Mutations in a minibinder against an HU family DNA-binding protein

The target is an HU family DNA-binding protein from a Bacteroidota bacterium.

Target sequence: MKGSRLPFPLRSCGRYGPATVDLPTPMTRRDLVQEISQRTGLSRSDASAALKALLEALEEALQRGEEVQLRRFGRFSLKYQRARKARLITAKKEISVPPRLKIHFTPAAALAKAIAHNPALLKRFEPK

Starting binder: SSDEEIAKRAVEKVKKSGSSPAVIAATKNVFYFVLLPGGDDEESRRLLEESRRIYREAKKKEES

Predicted structure:
Amino acid sequence: MKGSRLPFPLRSCGRYGPATVDLPTPMTRRDLVQEISQRTGLSRSDASAALKALLEALEEALQRGEEVQLRRFGRFSLKYQRARKARLITAKKEISVPPRLKIHFTPAAALAKAIAHNPALLKRFEPK
Amino acid sequence: SSDEEIAKRAVEKVKKSGSSPAVIAATKNVFYFVLLPGGDDEESRRLLEESRRIYREAKKKEES
């Protein structure tokens, strides 16, 4: 694992950065490409191209106003949010926020269930 | 839009971009293996196996 953290040749313990070792790093697109490549046997180049095409198809469907259902993953939908008033604290002013569309994600039931009561995750995310 | 429709559109994008047969097969593989219930039903498993075969053939041709 340590060598996959680029570009630092040092691999002594304890010096991976100023942050604690308990903080998670976000999964990046590069990490996802590597995971796909490992699981499917595709080269990383081919997995990257496939992922790009899939994300672009998803993007374009949402831009056309379509919902997208991914059976084991979840559903992407658009939600209309009405115009509203908001307080700008620094200027002590009320401003008008125009209406907008928001992308909403509904996880598949099995995915949501697998996360909701996971004891290790609950402990990790418990507010302090 | 269904998983199959998104997969179909993604495959068409790589075809239009002039991508190799390997990349086209790769796009199908990622959908059938990673995003859909991989191998849980007979049709999905058959499509994934065919996509893998085509990918291997295309990769062999590229290496020649």
């Amino acid at each position: 694992m340590k060598g996959s953290r680029l570009p630092f040749p040092l691999r002594s313990c304890g010096r991976y950065g100023p942050a604690t070792v308990d903080l998670p790093t976000p999964m990046t697109r590069r990490d996802l490409v590597q995971e796909i490549s490992q699981r499917t046997g595709l080269s990383r180049s081919d997995a990257s191209a496939a992922l790009k095409a899939l994300l672009e198809a998803l993007e374009e469907a949402l831009q056309r106003g379509e919902e997208v259902q991914l059976r084991r993953f979840g559903r992407f939908s658009l939600k209309y949010q009405r115009a509203r008033k908001a307080r700008l604290i620094t200027a002590k002013k009320e401003i008008s926020v125009p209406p907008r569309l928001k992308i909403h994600f509904t996880p598949a039931a099995a995915l949501a269930k697998a996360i909701a009561h996971n004891p290790a995750l609950l402990k990790r995310f418990e507010p302090k | 839009s269904s998983d199959e429709e998104i997969a179909k559109r993604a495959v068409e994008k790589v075809k239009k971009s002039g991508s190799s047969p390997a990349v086209i097969a790769a796009t199908k593989n990622v959908f059938y293996f990673v995003l859909l219930p991989g191998g849980d039903d007979e049709e999905s498993r058959r499509l994934l196996e065919e996509s893998r075969r085509i990918y291997r053939e295309a990769k062999k041709k590229e290496e020649s």

None of these binders was made or assayed, so all structures and binding effects are computed predictions.

1. A22->S/Y55->I is predicted to be harmful. Binder Y55 lies against target L42 and D46 and hydrogen-bonds to D46 and the S43 backbone, whereas the shorter, nonpolar isoleucine touches only target T40. The salt bridge from binder K59 to target D46 also disappears. Position 22 is marginal in either form, so the tyrosine is the likelier loss.

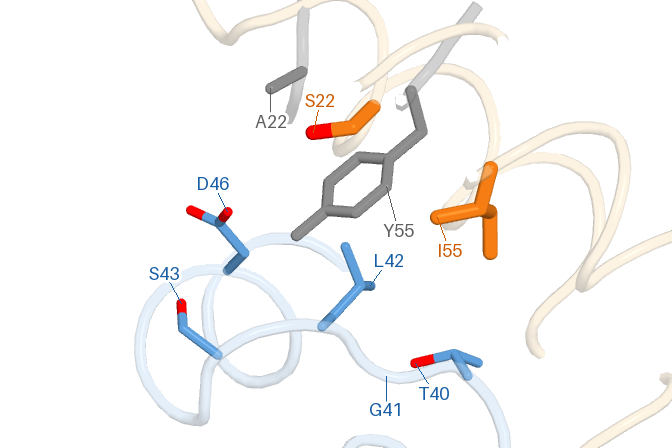
Y55->I and A22->S near target T40, L42, S43 and D46, with old side chains gray, new ones orange and target residues blue. Each close-up shows one of several predicted models, with close polar atoms joined by dashes; a bond that most other predictions lack is treated as absent in the text.

2. For A10->G/T27->G, the predicted effect is strongly negative, and the binder cannot be placed reliably. In the parent sequence, A10 rests on target A53 and L54, and T27 on target A50. Glycine removes these side chains and may also destabilize both binder helices.

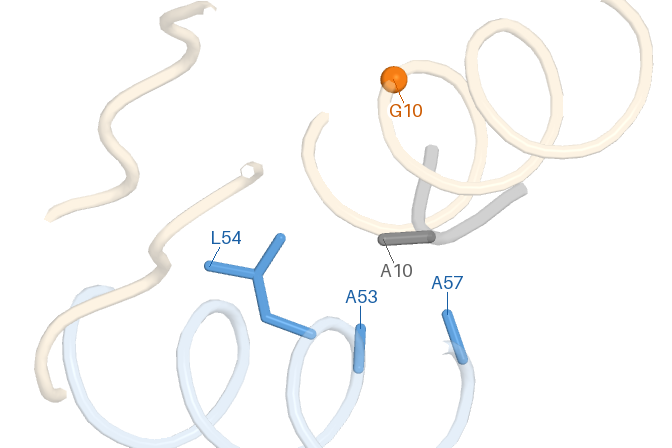
A10->G, superimposed on the parent pose, beside target A53, L54 and A57.

3. With K13->R/Y55->K, the modelled interaction gets much weaker and the binding mode becomes uncertain. Arginine could in principle keep the salt bridge from binder K13 to target E60. Lysine at 55 complements target D46 in charge, but may be a poor substitute for a ring against target L42.

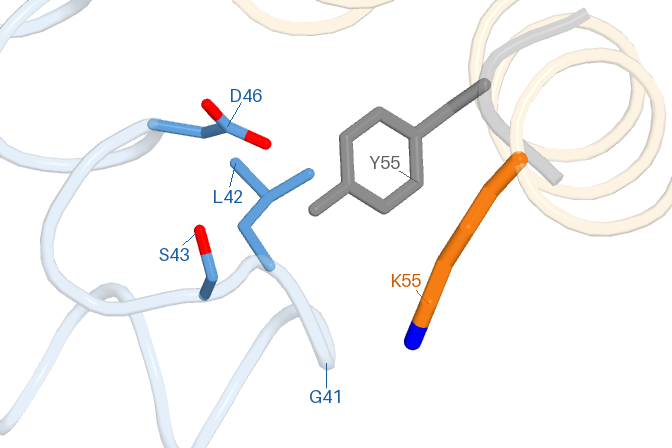
Y55->K, superimposed on the parent pose, near target L42, S43 and D46.

4. S1->Y/T27->V is predicted to be very harmful. Binder Y1 keeps the hydrogen bonds to target E66, E67 and Q69 and adds packing against A61, E66 and V68. Binder V27 reaches target L54 as well as A50. These added contacts do not explain the decline.

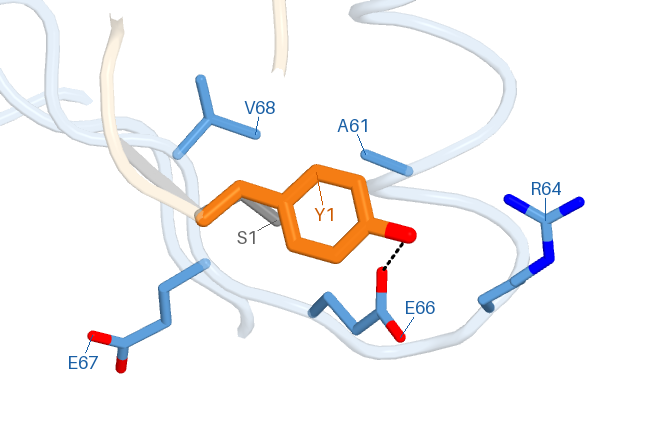
S1->Y beside target A61, E66, E67 and V68.

5. D3->N/V30->A has a large negative predicted effect, leaving no dependable model of the complex. Asparagine lacks the charge with which binder D3 pairs with target R71. Alanine probably underfills the hydrophobic patch of target I36, A50 and L54 that binder V30 covers. Either loss could be responsible.

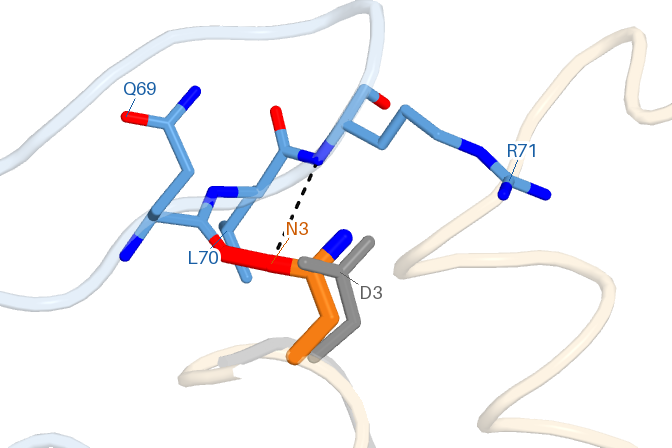
D3->N beside target Q69, L70 and R71.

6. L35->I/K59->W greatly weakens the modelled interaction, and the binder's position is unresolved. Binder L35 only grazes target L54, while K59, on the third helix, forms a salt bridge with target D46. Tryptophan cannot supply that charge, which may contribute.

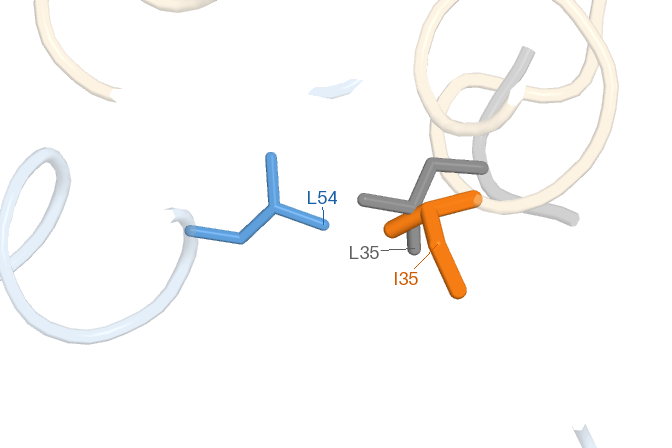
L35->I, superimposed on the parent pose, near target L54.

7. The predicted effect of R9->K/F33->Y is negative. Binder K9 loses the salt bridge that arginine makes with target E66, yet remains near the like-charged target R64, plausibly keeping a repulsion without its compensation. Binder Y33 lies against target R39 and T40, as phenylalanine does. Elsewhere, binder V30 loses target I36 and binder L35 settles against target L54.

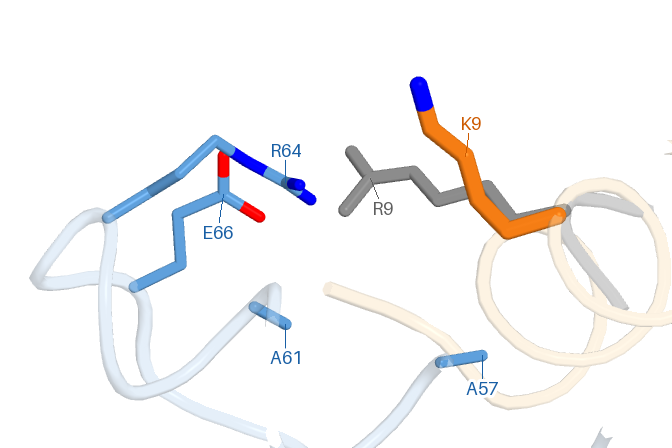
R9->K near target A61, R64 and E66.

8. R9->F/L35->K is predicted to be severely harmful, with no trustworthy binding geometry. Phenylalanine cannot pair with target E66, and lysine brings a charge near the hydrophobic target L54. Both mutants at position 9 give up the arginine, although neither tests that change alone.

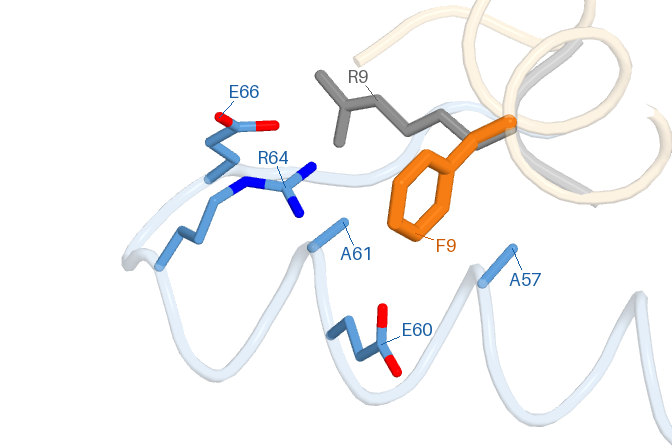
R9->F near target E60, R64 and E66.

9. Under V34->E/P37->A, the modelled interaction gets far weaker and the docking is ambiguous. Binder P37 leans on target R72 and may stiffen the loop after the second helix. Binder V34 has no consistent target contact, so any cost of glutamate might come from a charge in an otherwise hydrophobic stretch.

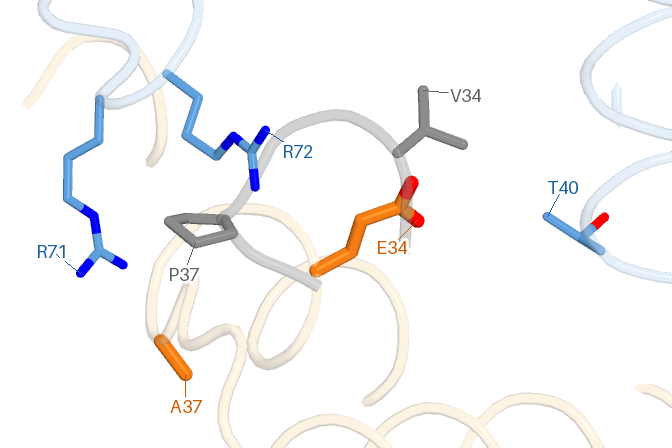
P37->A and V34->E, superimposed on the parent pose, near target T40, R71 and R72.

10. N29->V/F33->Y is predicted to be helpful. Binder N29 touches only target L42, while valine also meets T40. Binder Y33 adds target I36 to its contacts with R39 and T40. The second helix thus appears to cover this largely nonpolar surface more fully. Both mutations enter the parent sequence.

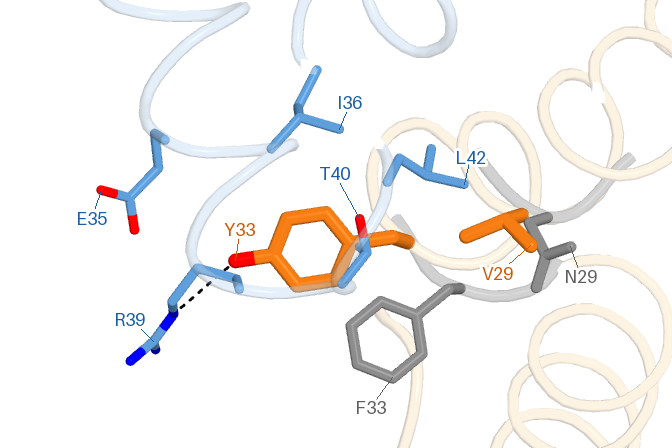
F33->Y and N29->V against target I36, R39, T40 and L42.

11. D3->I/E62->K weakens the modelled interaction. Binder I3 still touches target L70, but loses the salt bridge to R71 and the hydrogen bonds to the Q69 and R71 backbones. Binder A10, K13 and V30 also lose some packing. Position 62 makes no lasting target contact in either form, which points to the aspartate as the main loss.

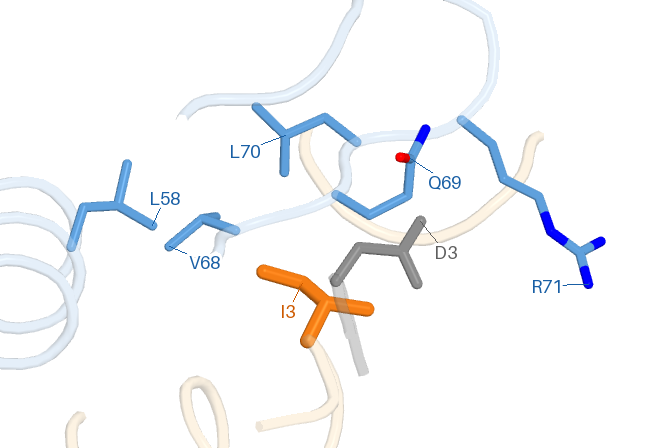
D3->I beside target Q69, L70 and R71.

12. For S2->L/Y55->F, the predicted effect is sharply negative, and no convincing complex emerges. Binder S2 merely brushes target Q69. Phenylalanine keeps the ring at 55 but lacks the hydroxyl, suggesting that the hydrogen bonds to target S43 and D46 matter, although an effect of the leucine cannot be excluded.

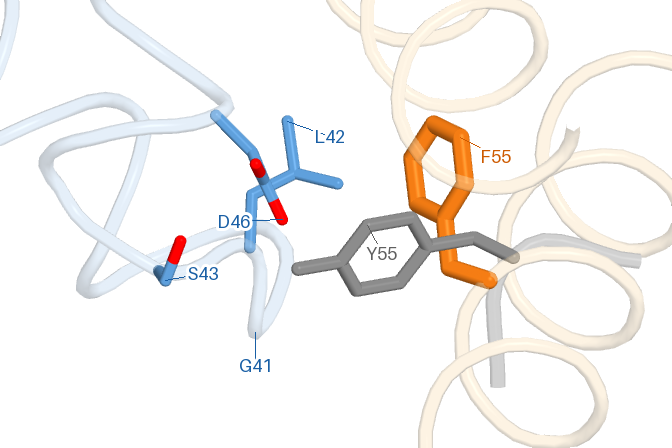
Y55->F, superimposed on the parent pose, near target L42, S43 and D46.

13. T27->S/K59->Q is predicted to be highly harmful and leaves the binder's placement in doubt. Serine lacks a methyl group with which binder T27 can meet target A50, and neutral glutamine cannot form a salt bridge with target D46. The two effects cannot be separated here.

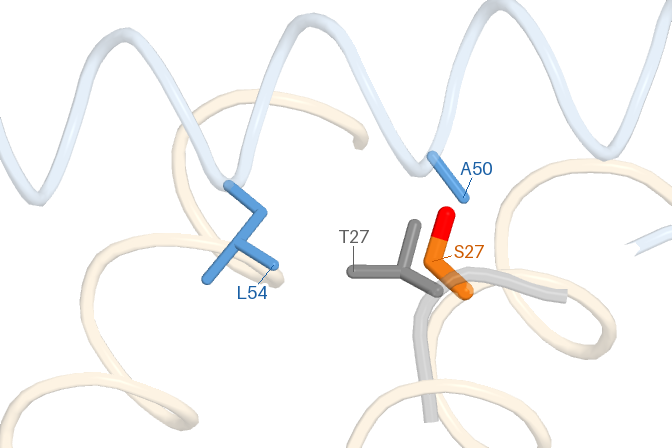
T27->S near target A50 and L54.

14. Y33->F/S44->G is predicted to be harmless, with no clear gain, and the parent sequence is retained. Binder F33 keeps target R39 and T40 but loses I36, while position 44 has no persistent contact either way. The hydroxyl at 33 therefore seems dispensable, hinting that V29 supplies much of the gain in mutant 10.

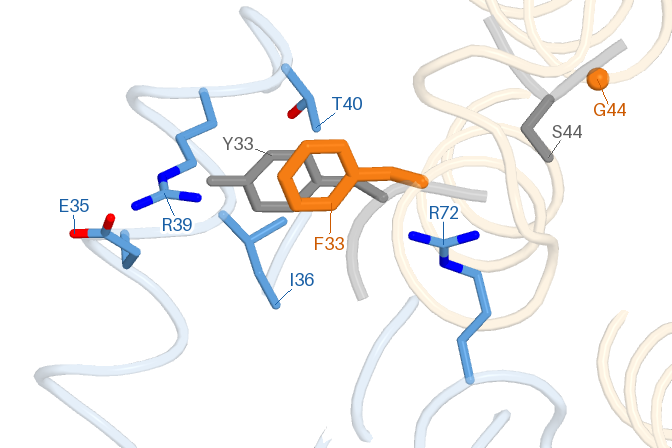
Y33->F and S44->G, shown with target E35, I36, R39, T40 and R72.

15. With V34->L/L35->F, the modelled interaction gets stronger. In the parent sequence, V34 now touches target I36 and L35 touches target L70. Leucine at 34 keeps its contact, and the ring of binder F35 reaches target F73 as well as L70. The larger side chains probably fill this hydrophobic site better, though their contributions are not separated. Both are carried forward.

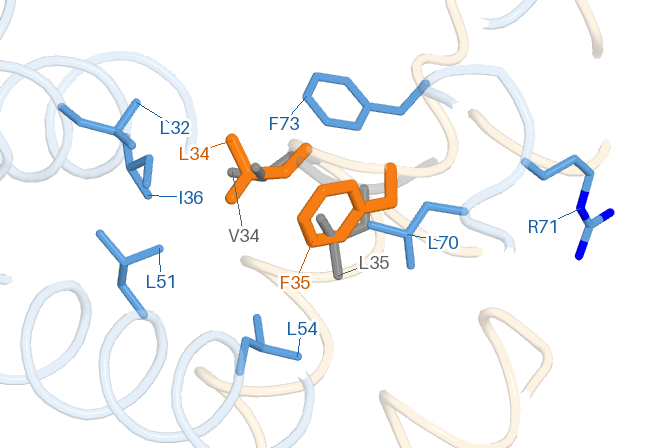
L35->F and V34->L among target L32, I36, L54, L70 and F73.

16. The predicted effect of F35->Y/R52->H is negative. Binder Y35 leaves target L70 and F73 and only skims R71, perhaps because the nonpolar site cannot accommodate a hydroxyl. Binder L34 also loses target I36. Binder H52 still touches target T40, but without the hydrogen bond that arginine makes to its backbone.

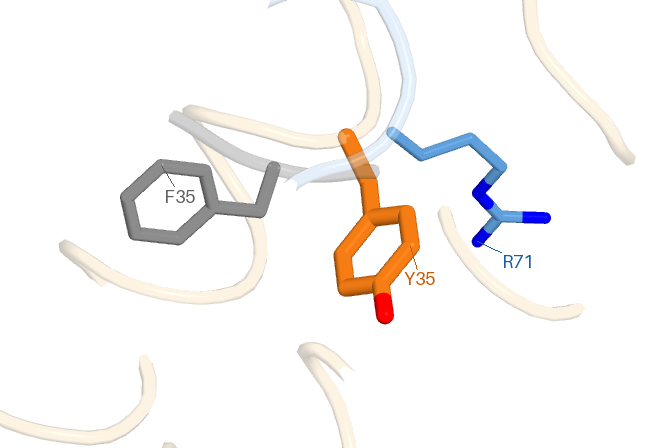
F35->Y near target R71, with the parent binder superimposed on the mutant pose.

17. A26->V/K59->G makes the modelled interaction much weaker, with no well-defined arrangement of the chains. Binder A26 sits against target L42 and D46, where branched valine may be too bulky. Glycine at 59 removes the charge that pairs with target D46 and may loosen the third helix.

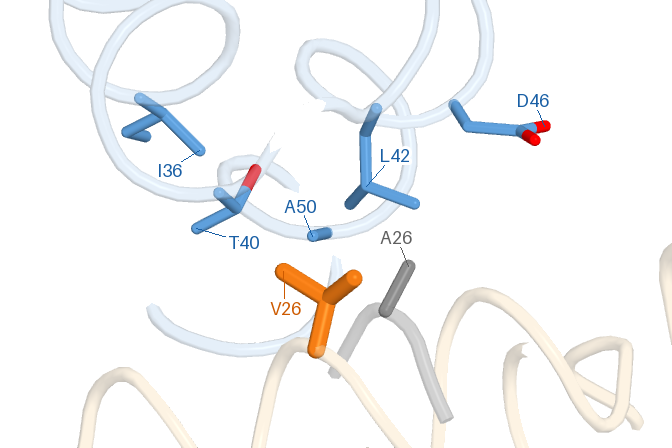
A26->V near target T40, L42, D46 and A50.

18. K13->Y/V29->P is predicted to be harmful. Binder Y13 lies against target A53 and E56 but forfeits the salt bridge to E60. Binder P29 keeps target L42 and loses T40, and proline may also distort the second helix.

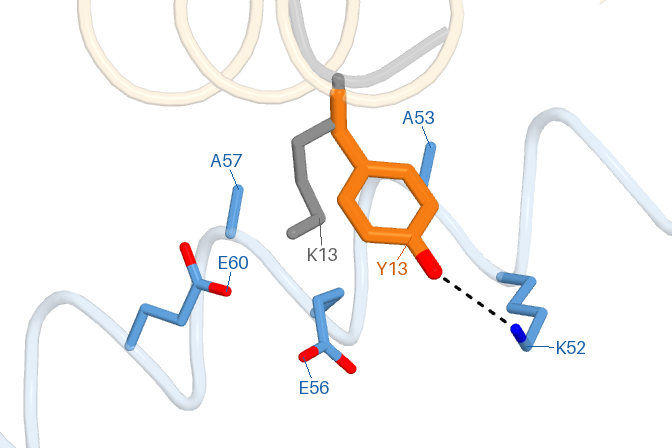
K13->Y beside target A53, E56 and E60.

The best design is mutant 15, which carries N29->V/F33->Y/V34->L/L35->F. It is predicted to bind far better than the starting binder, and its interface is modelled with confidence.

Final binder: SSDEEIAKRAVEKVKKSGSSPAVIAATKVVFYYLFLPGGDDEESRRLLEESRRIYREAKKKEES

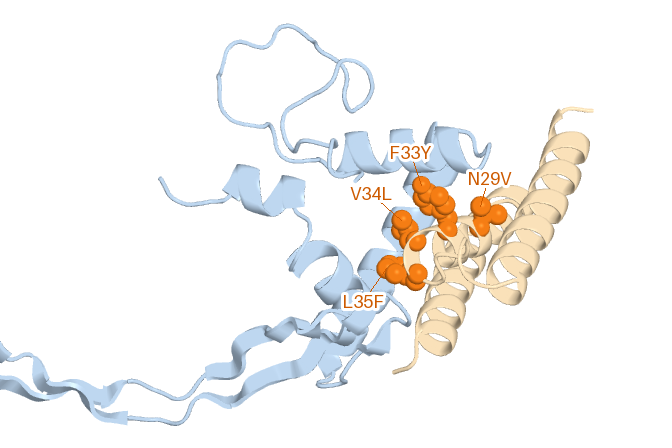
The final complex, with the target pale blue, the binder pale orange and the side chains at mutated positions 29, 33, 34 and 35 as orange spheres.

The predictions favor a hydrophobic second helix in the binder: valine at 29 against target T40 and L42, valine at 30 against I36, A50 and L54, either aromatic residue tested at 33 against R39 and T40, leucine at 34 against I36, and phenylalanine at 35 against L70 and F73. Binder A10, A26 and T27 provide compact side chains where the helices meet the target.

Around this core, the predictions favor keeping the polar partners: binder D3 with target R71, R9 with E66, K13 with E60, R52 with the T40 backbone, Y55 with S43 and D46, and K59 with D46. Binder P37, D40 and D41 meet target R72. Changes to avoid are those that remove these charges or the Y55 hydroxyl, put polar groups at 34 or 35, or introduce glycine or proline at helical contact positions. Because every mutant carries paired mutations, these preferences for individual positions remain inferences.